The site on this Hpt domain-containing protein poses a problem of mixed chemistry. Its mostly helical surface sets methionines and aromatic rings among amides and charged groups, so a binder has to cover the nonpolar side chains without stranding their polar neighbours. The binder is a nanobody (VHH). All structures and binding effects here are computed, not measured.

Target sequence: MNTYNIIDADIIQSNMMNNTEVIKQMISMFLGQGKEDFKALQKLVENKDFAGIKSKAHHIKPTMEYIGASSLRYQFQELENLVTSGAAYTALKSHFTIMERDFKEAMEELEDYASTLS

Starting nanobody: EVQLVESGGGLVQPGGSLRLSCAASGFTTDNYVIGWFRQAPGQEREFVALISIRSGSTDYSDSARGRFTISRDNAKNTVYLQMNSLKPEDTGVYFCAALAFYVGGSFFIDKYWGQGTQVTVSS

The predicted pose of the binder on its target:
């Protein structure tokens, strides 16, 4: 039964073949490479590199499906849409601030979830 | 390109045995797992067994444990499911599936499915 706000433990189980070792491996990759990918996106936002923002968001977005983070997946899609529509940087930055908060919470939830697996 | 090809299905009487094969090719990583899933008419696909290619670790559903054995032959890139003491409720289409972990500048996970092989347990 899922008890998390951002991630979905039932979806993670289903996606990772109901196997604890596979789940821990996926979480480890997410906490390593996934976190680095998000840091790269943060730099692109800081530098106002709109093409880079769209491309990086596009590549990160499907990883949200691995952890069942449908709200975050939607937020990555909205970030792409804001770039495509030519939204003001202030609107893009406001949206990204919410994404940063939710991504941090997802990382904390993944660490907690991993600790509950033997 | 990754391909999974199942074989070994067929008609068998209750109490009998079958060995399914999943020939796997095209992986560019050794960090993947191969699993078997099955689907009876009108039901969702259910997990049966898996094996990690890198570690050799195995896992089984409650219905498979004690009756089915998953194994692999790395030289042939083939995963086997030995099914013993078969029951009518084991009838269904058996799918080989793989989940592969890639790293190369960023990470991603790909899932692959075979086309399935029919297993029918009936007198």
């Amino acid at each position: 039964m899922n008890t998390y706000n951002i991630i979905d433990a039932d979806i993670i189980q289903s996606n990772m073949m109901n196997n604890t070792e596979v789940i821990k491996q996926m979480i480890s990759m997410f906490l390593g490479q996934g976190k680095e990918d998000f840091k790269a996106l943060q730099k692109l936002v800081e530098n106002k590199d709109f093409a880079g923002i769209k491309s990086k968001a596009h590549h990160i977005k499907p990883t949200m499906e691995y952890i069942g983070a449908s709200s975050l997946r939607y937020q990555f899609q909205e970030l792409e849409n804001l770039v495509t529509s030519g939204a003001a940087y202030t609107a893009l930055k406001s949206h990204f601030t919410i994404m940063e908060r939710d991504f941090k919470e997802a990382m904390e939830e993944l660490e907690d979830y991993a600790s509950t697996l033997s | 390109e990754v391909q999974l090809v199942e074989s070994g299905g067929g008609l068998v009487q209750p109490g009998g045995s079958l060995r399914l094969s999943c020939a796997a090719s095209g992986f560019t990583t050794d960090n993947y797992v191969i699993g078997w899933f099955r689907q009876a008419p009108g039901q969702e696909r259910e997990f049966v067994a898996l094996i990690s290619i890198r570690s050799g670790s195995t896992d089984y559903s409650d219905s498979a444990r004690g009756r089915f054995t998953i194994s692999r032959d790395n030289a042939k890139n083939t995963v086997y499911l030995q099914m013993n003491s078969l029951k009518p409720e084991d009838t269904g289409v058996y799918f080989c599936a793989a989940l592969a972990f890639y790293v190369g500048g960023s990470f991603f996970i790909d899932k692959y499915w075979g086309q399935g092989t029919q297993v029918t347990v009936s007198s």

Numbering runs sequentially along each chain and follows no antibody scheme. At the start, the binder's CDR3 lays L99, F101, F107 and I109 across the target's methionine-rich face. Binder V33, F37 and L50 gather around target M17, while binder N31 and S57 hydrogen-bond to target Q25 and E21, respectively. Each variant is made from, and compared with, the best design so far, called the baseline.

V33→L/F101→L on the binder: predicted binding is far down against the baseline. Binder V33 rests on target M17 and V22, and the F101 ring spans target M16, V22, Q25, M26 and M29. The variant has no reliable bound pose. Leucine may crowd the first position or underfill the second, but the pair does not separate these possibilities.

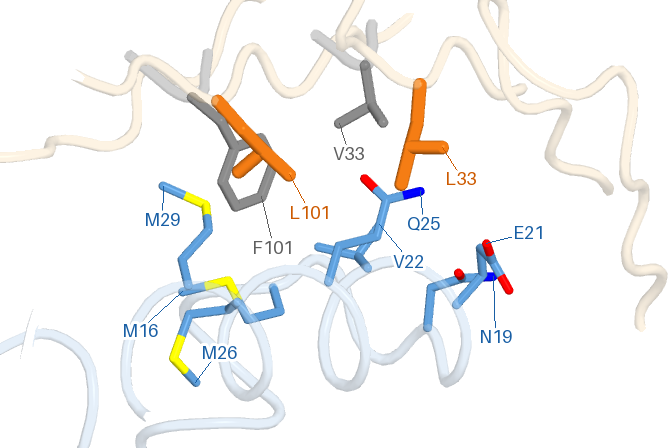
Binder V33→L/F101→L near target M16, V22, M26 and M29, with old side chains gray, new ones orange and target residues blue. Throughout, dashed lines are the polar contacts of just the one model drawn; a bond that most other predictions lack is treated as absent in the text.

The binder with S55→L/F107→Y is a far weaker predicted hit than the baseline. Binder S55 only grazes target E21, whereas F107 sits among target M29, F30, Q33, G34, T63 and Y66. The variant cannot be placed with confidence. Burying a tyrosine hydroxyl could be costly, though so could bringing leucine beside a carboxylate.

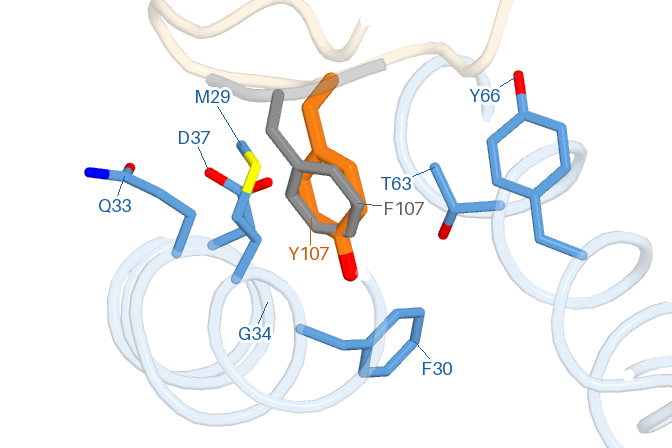
Binder F107→Y among target M29, F30, Q33, T63 and Y66.

Modelled engagement of the target by the S106→R/K111→D variant wanes sharply. Both CDR3 positions start at the rim, S106 near target Q33 and D37, and K111 near target S14 and N15. No dependable complex emerges, and such light contacts do not explain the loss. Added bulk or the charge reversal may disturb the loop.

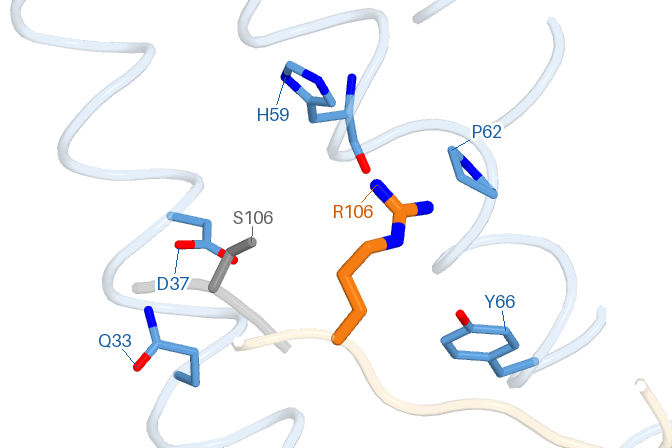
Binder S106→R, laid onto the earlier pose, near target Q33, D37 and H59.

Computationally, the binder carrying S55→R/Y102→F binds comparably to the baseline. In CDR2, R55 turns a marginal contact with target E21 into a salt bridge, while CDR3 position 102 loses its faint contact with target M29. Other CDR3 contacts rearrange, with both gains and losses. The ion pair may only repay the cost of shedding water, or the replacements may offset each other. Neither is kept.

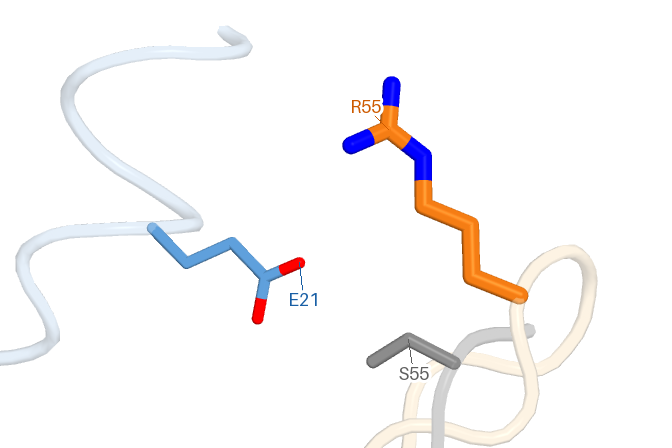
Binder S55→R beside target E21.

If the binder undergoes F101→R/I109→S, its complex is expected to form far less readily. Both original side chains lie against target M16 and M26, and binder I109 also meets target Y66 through packing and a backbone hydrogen bond. The variant finds no convincing pose, plausibly because a charge and a small hydroxyl cover this nonpolar patch poorly.

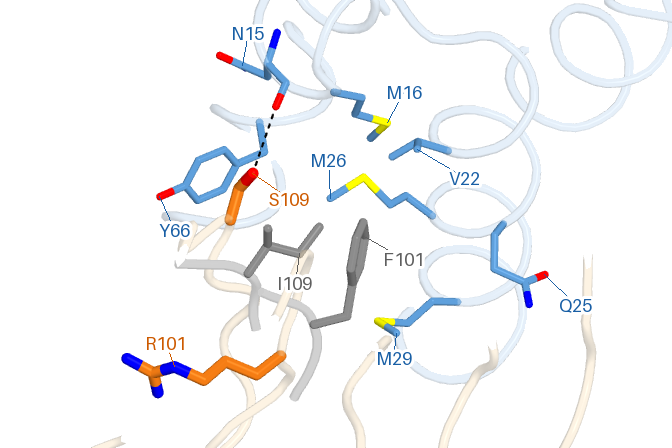
Binder F101→R/I109→S near target M16, M26, M29 and Y66.

With V103→E, binding to the target drops, per model. Binder V103, in CDR3, brushes target M29 and Q33. The glutamate holds no lasting contact, and binder F107 loses its packing against target G34. The loop may settle differently in this setting. The starting design remains the baseline.

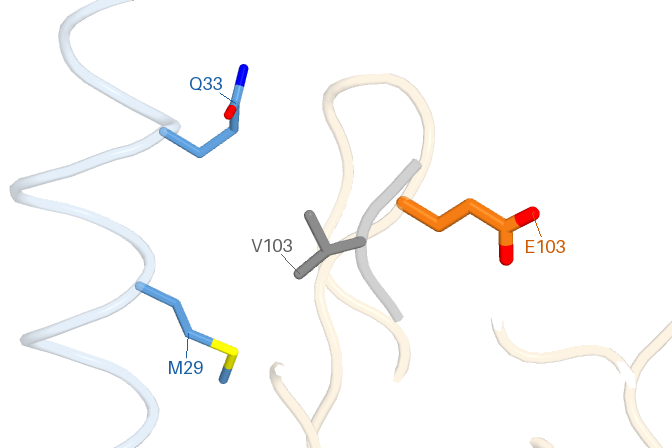
Binder V103→E near target M29 and Q33.

V103→E/D110→E on the binder: predicted binding is up against the baseline. Binder E103 now lies on target M29, and position 110, previously out of contact, just reaches target Y66. Binder F107 and K111 gain backbone hydrogen bonds to target D37 and Y66, respectively, while binder L99, F107 and I109 each give up some packing. Since V103→E alone fares worse, D110→E makes the difference in this background, perhaps by reseating CDR3. Both replacements enter the baseline.

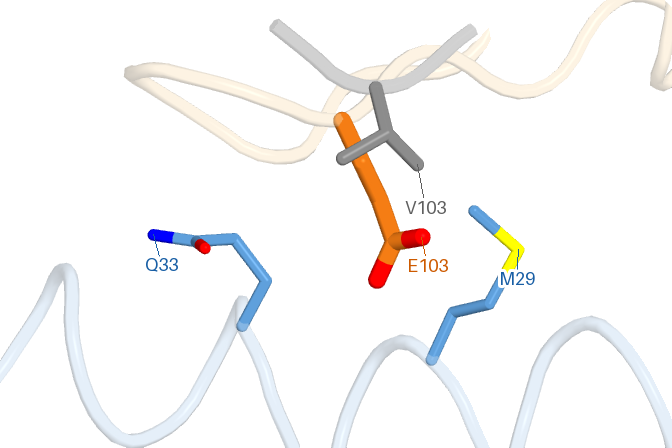
The V103→E replacement of the paired variant, with target M29 and Q33.

The binder with I109→T is a far weaker computed hit than the new baseline. Binder I109 leans on target Y66, and with threonine there is no trustworthy pose. Threonine keeps the branching but is shorter and polar, which suggests that this position needs hydrocarbon bulk against the ring.

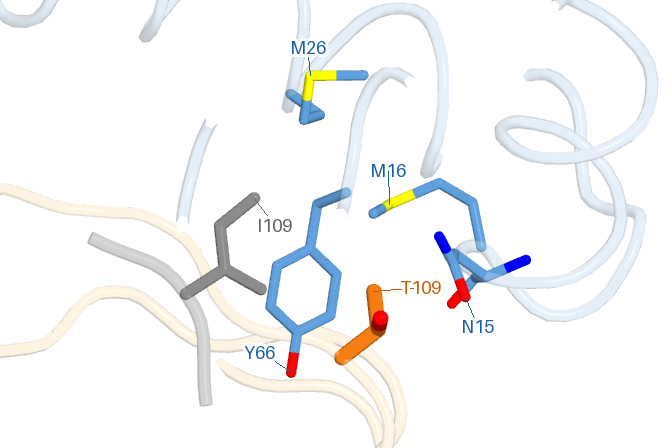
Binder I109→T, laid onto the earlier pose, near target M16, M26 and Y66.

Predicted engagement by the I109→L variant wanes. Leucine keeps the packing on target Y66, adds a backbone hydrogen bond to it and reaches target M16. Binder F107 also regains target Y66, but loses target G34 and its bond to target D37, and binder F101 leaves target M16. Shape appears to matter along with hydrophobicity, since moving the branch point may displace the neighbouring rings.

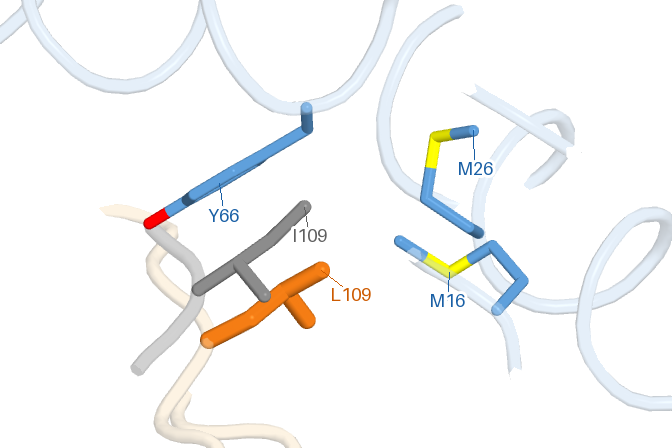
Binder I109→L with target M16, M26 and Y66.

In the calculation, the binder carrying F107→E binds less favorably than the baseline. Phenylalanine covers target M29, F30, Q33, G34 and T63, while glutamate instead lies against target H59 and makes a backbone hydrogen bond to it. Binder F108 moves onto target M29 and F30, and binder S57 loses its bond to target E21. The charge seems to avoid the nonpolar patch, with the adjacent ring perhaps cushioning the loss.

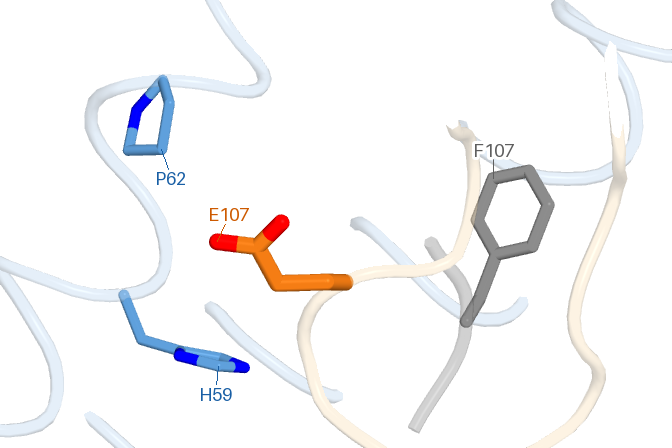
Binder F107→E near target H59 and P62, with the old binder laid onto the new pose.

If the binder undergoes Y102→M/I109→L, the complex is predicted to form much less readily. In the baseline, binder Y102 skims target M29 and binder I109 rests on target Y66. The variant has no well-defined pose. The loss exceeds that of I109→L alone, so methionine apparently adds harm in this background, possibly because a ring at 102 supports the loop.

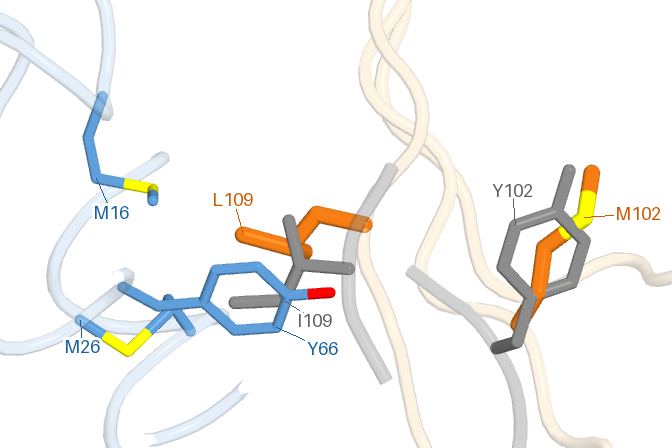
Binder Y102→M/I109→L with target M16, M26 and Y66.

With S52→L/S106→T, modelled binding rises. In CDR2, S52 has no stable contact, but leucine reaches target E21 and V22. Binder T106 keeps the serine's hydrogen bond to target K56 and adds packing on target D37, H59 and I60, while binder F107 gains a backbone bond to target T63. Both replacements add nonpolar surface without giving up a polar contact, and either could account for the gain. Both are carried forward.

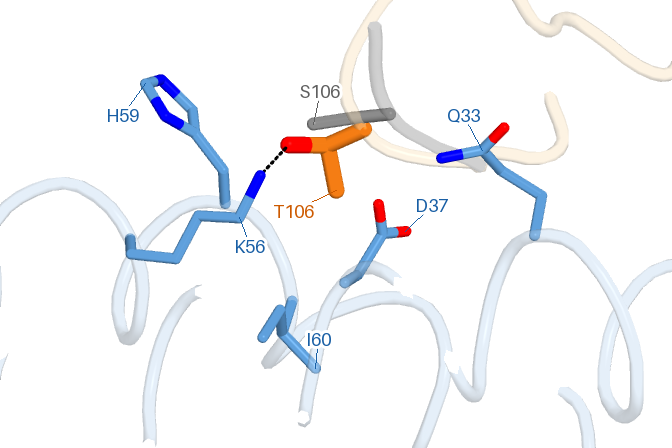
Binder S106→T among target D37, K56, H59 and I60.

A98→T/E103→I on the binder: computed binding is far down against the baseline. CDR3 position 98 stays at the edge of target M17, while position 103 goes from packing on target M29 to grazing it and target Q33. Binder T106 withdraws from target H59 and I60, and binder F107 loses its bond to target T63. Either branched side chain may distort the loop.

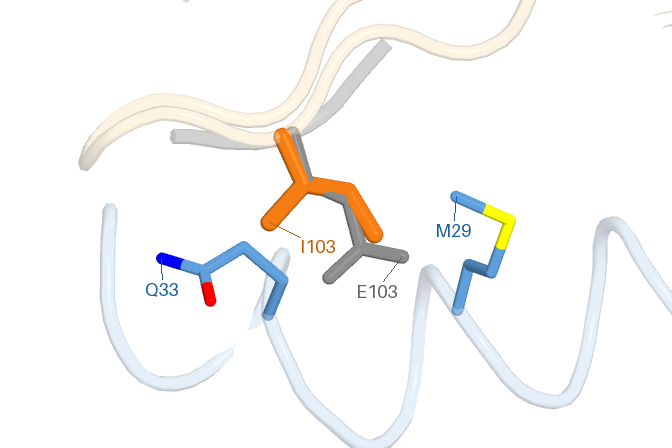
Binder E103→I near target M29 and Q33.

The binder with D30→S is a predicted hit comparable to the baseline. Neither side chain at this CDR1 position holds a contact with the target, which probably explains why removing the charge matters little. The baseline keeps D30.

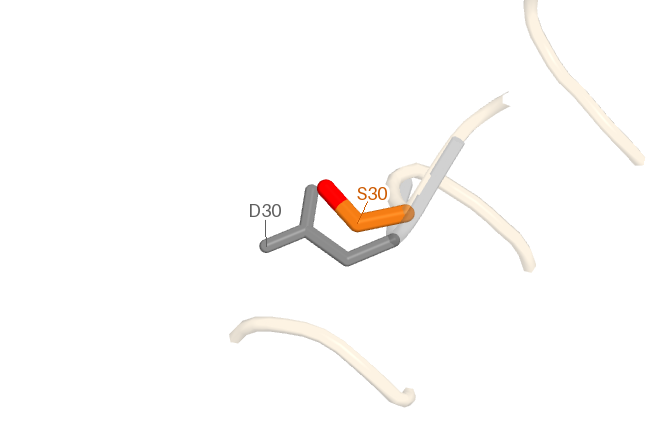
Binder D30→S, with no target residue close enough to draw.

Modelled engagement by the N31→Y variant intensifies. This CDR1 position trades a hydrogen bond to target Q25 for packing against target Q25 and M29, although binder F107 slips off target G34. A broad ring over glutamine and methionine is plausibly worth more than a hydrogen bond that water can also supply. Y31 joins the baseline.

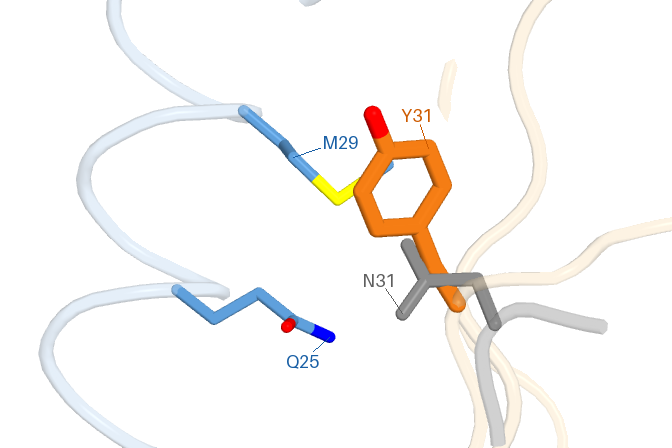
Binder N31→Y with target Q25 and M29.

Computationally, the binder carrying L50→N/F107→S binds far less favorably than the baseline. In CDR2, N50 retains the packing on target M17 and N19 and adds hydrogen bonds to both. Binder S107, however, keeps none of the phenylalanine's contacts, and binder Y31 and L52 lose target M29 and V22, respectively. The missing ring is the likelier cause, though the pair does not isolate it.

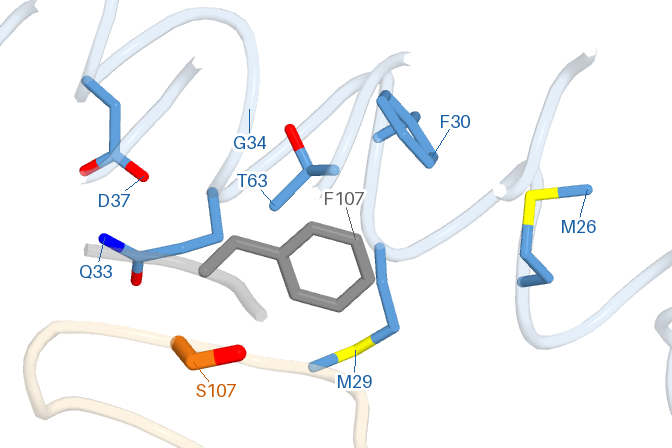
Binder F107→S near target M29, F30, Q33, D37 and T63.

The best design overall carries N31→Y/S52→L/V103→E/S106→T/D110→E. It is predicted to bind far better than the start, and its interface is confidently modelled.

Final nanobody: EVQLVESGGGLVQPGGSLRLSCAASGFTTDYYVIGWFRQAPGQEREFVALILIRSGSTDYSDSARGRFTISRDNAKNTVYLQMNSLKPEDTGVYFCAALAFYEGGTFFIEKYWGQGTQVTVSS

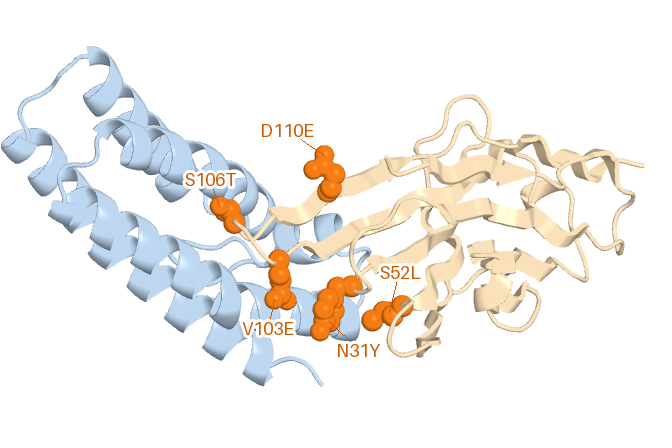
The whole final complex, with the target pale blue, the binder pale orange and side chains that differ from the start as orange spheres.

For this target, the predictions favor a nonpolar CDR3 core: binder F101 over target M16, V22, M26 and M29, binder F107 against target M29, F30, Q33 and T63, and binder I109 on target Y66. Single replacements support phenylalanine over glutamate at 107 and isoleucine over leucine or threonine at 109. The case for F101 rests on its contacts and on paired replacements.

Around that core, they favor an aromatic ring at binder 31 and, as a pair, leucine at 52 and threonine at 106. Binder F37 and L50 cover target M17, while binder S55 and S57 hydrogen-bond to target E21 and binder D59 to target N19. Glutamate at binder 103 is favored together with glutamate at 110, but not alone. The predictions argue against small, polar or charged side chains in the core, and against treating lightly contacting CDR3 positions as free to change. A new salt bridge or hydrogen bond does not by itself signal better predicted binding, so each replacement is best judged by what happens to the whole interface.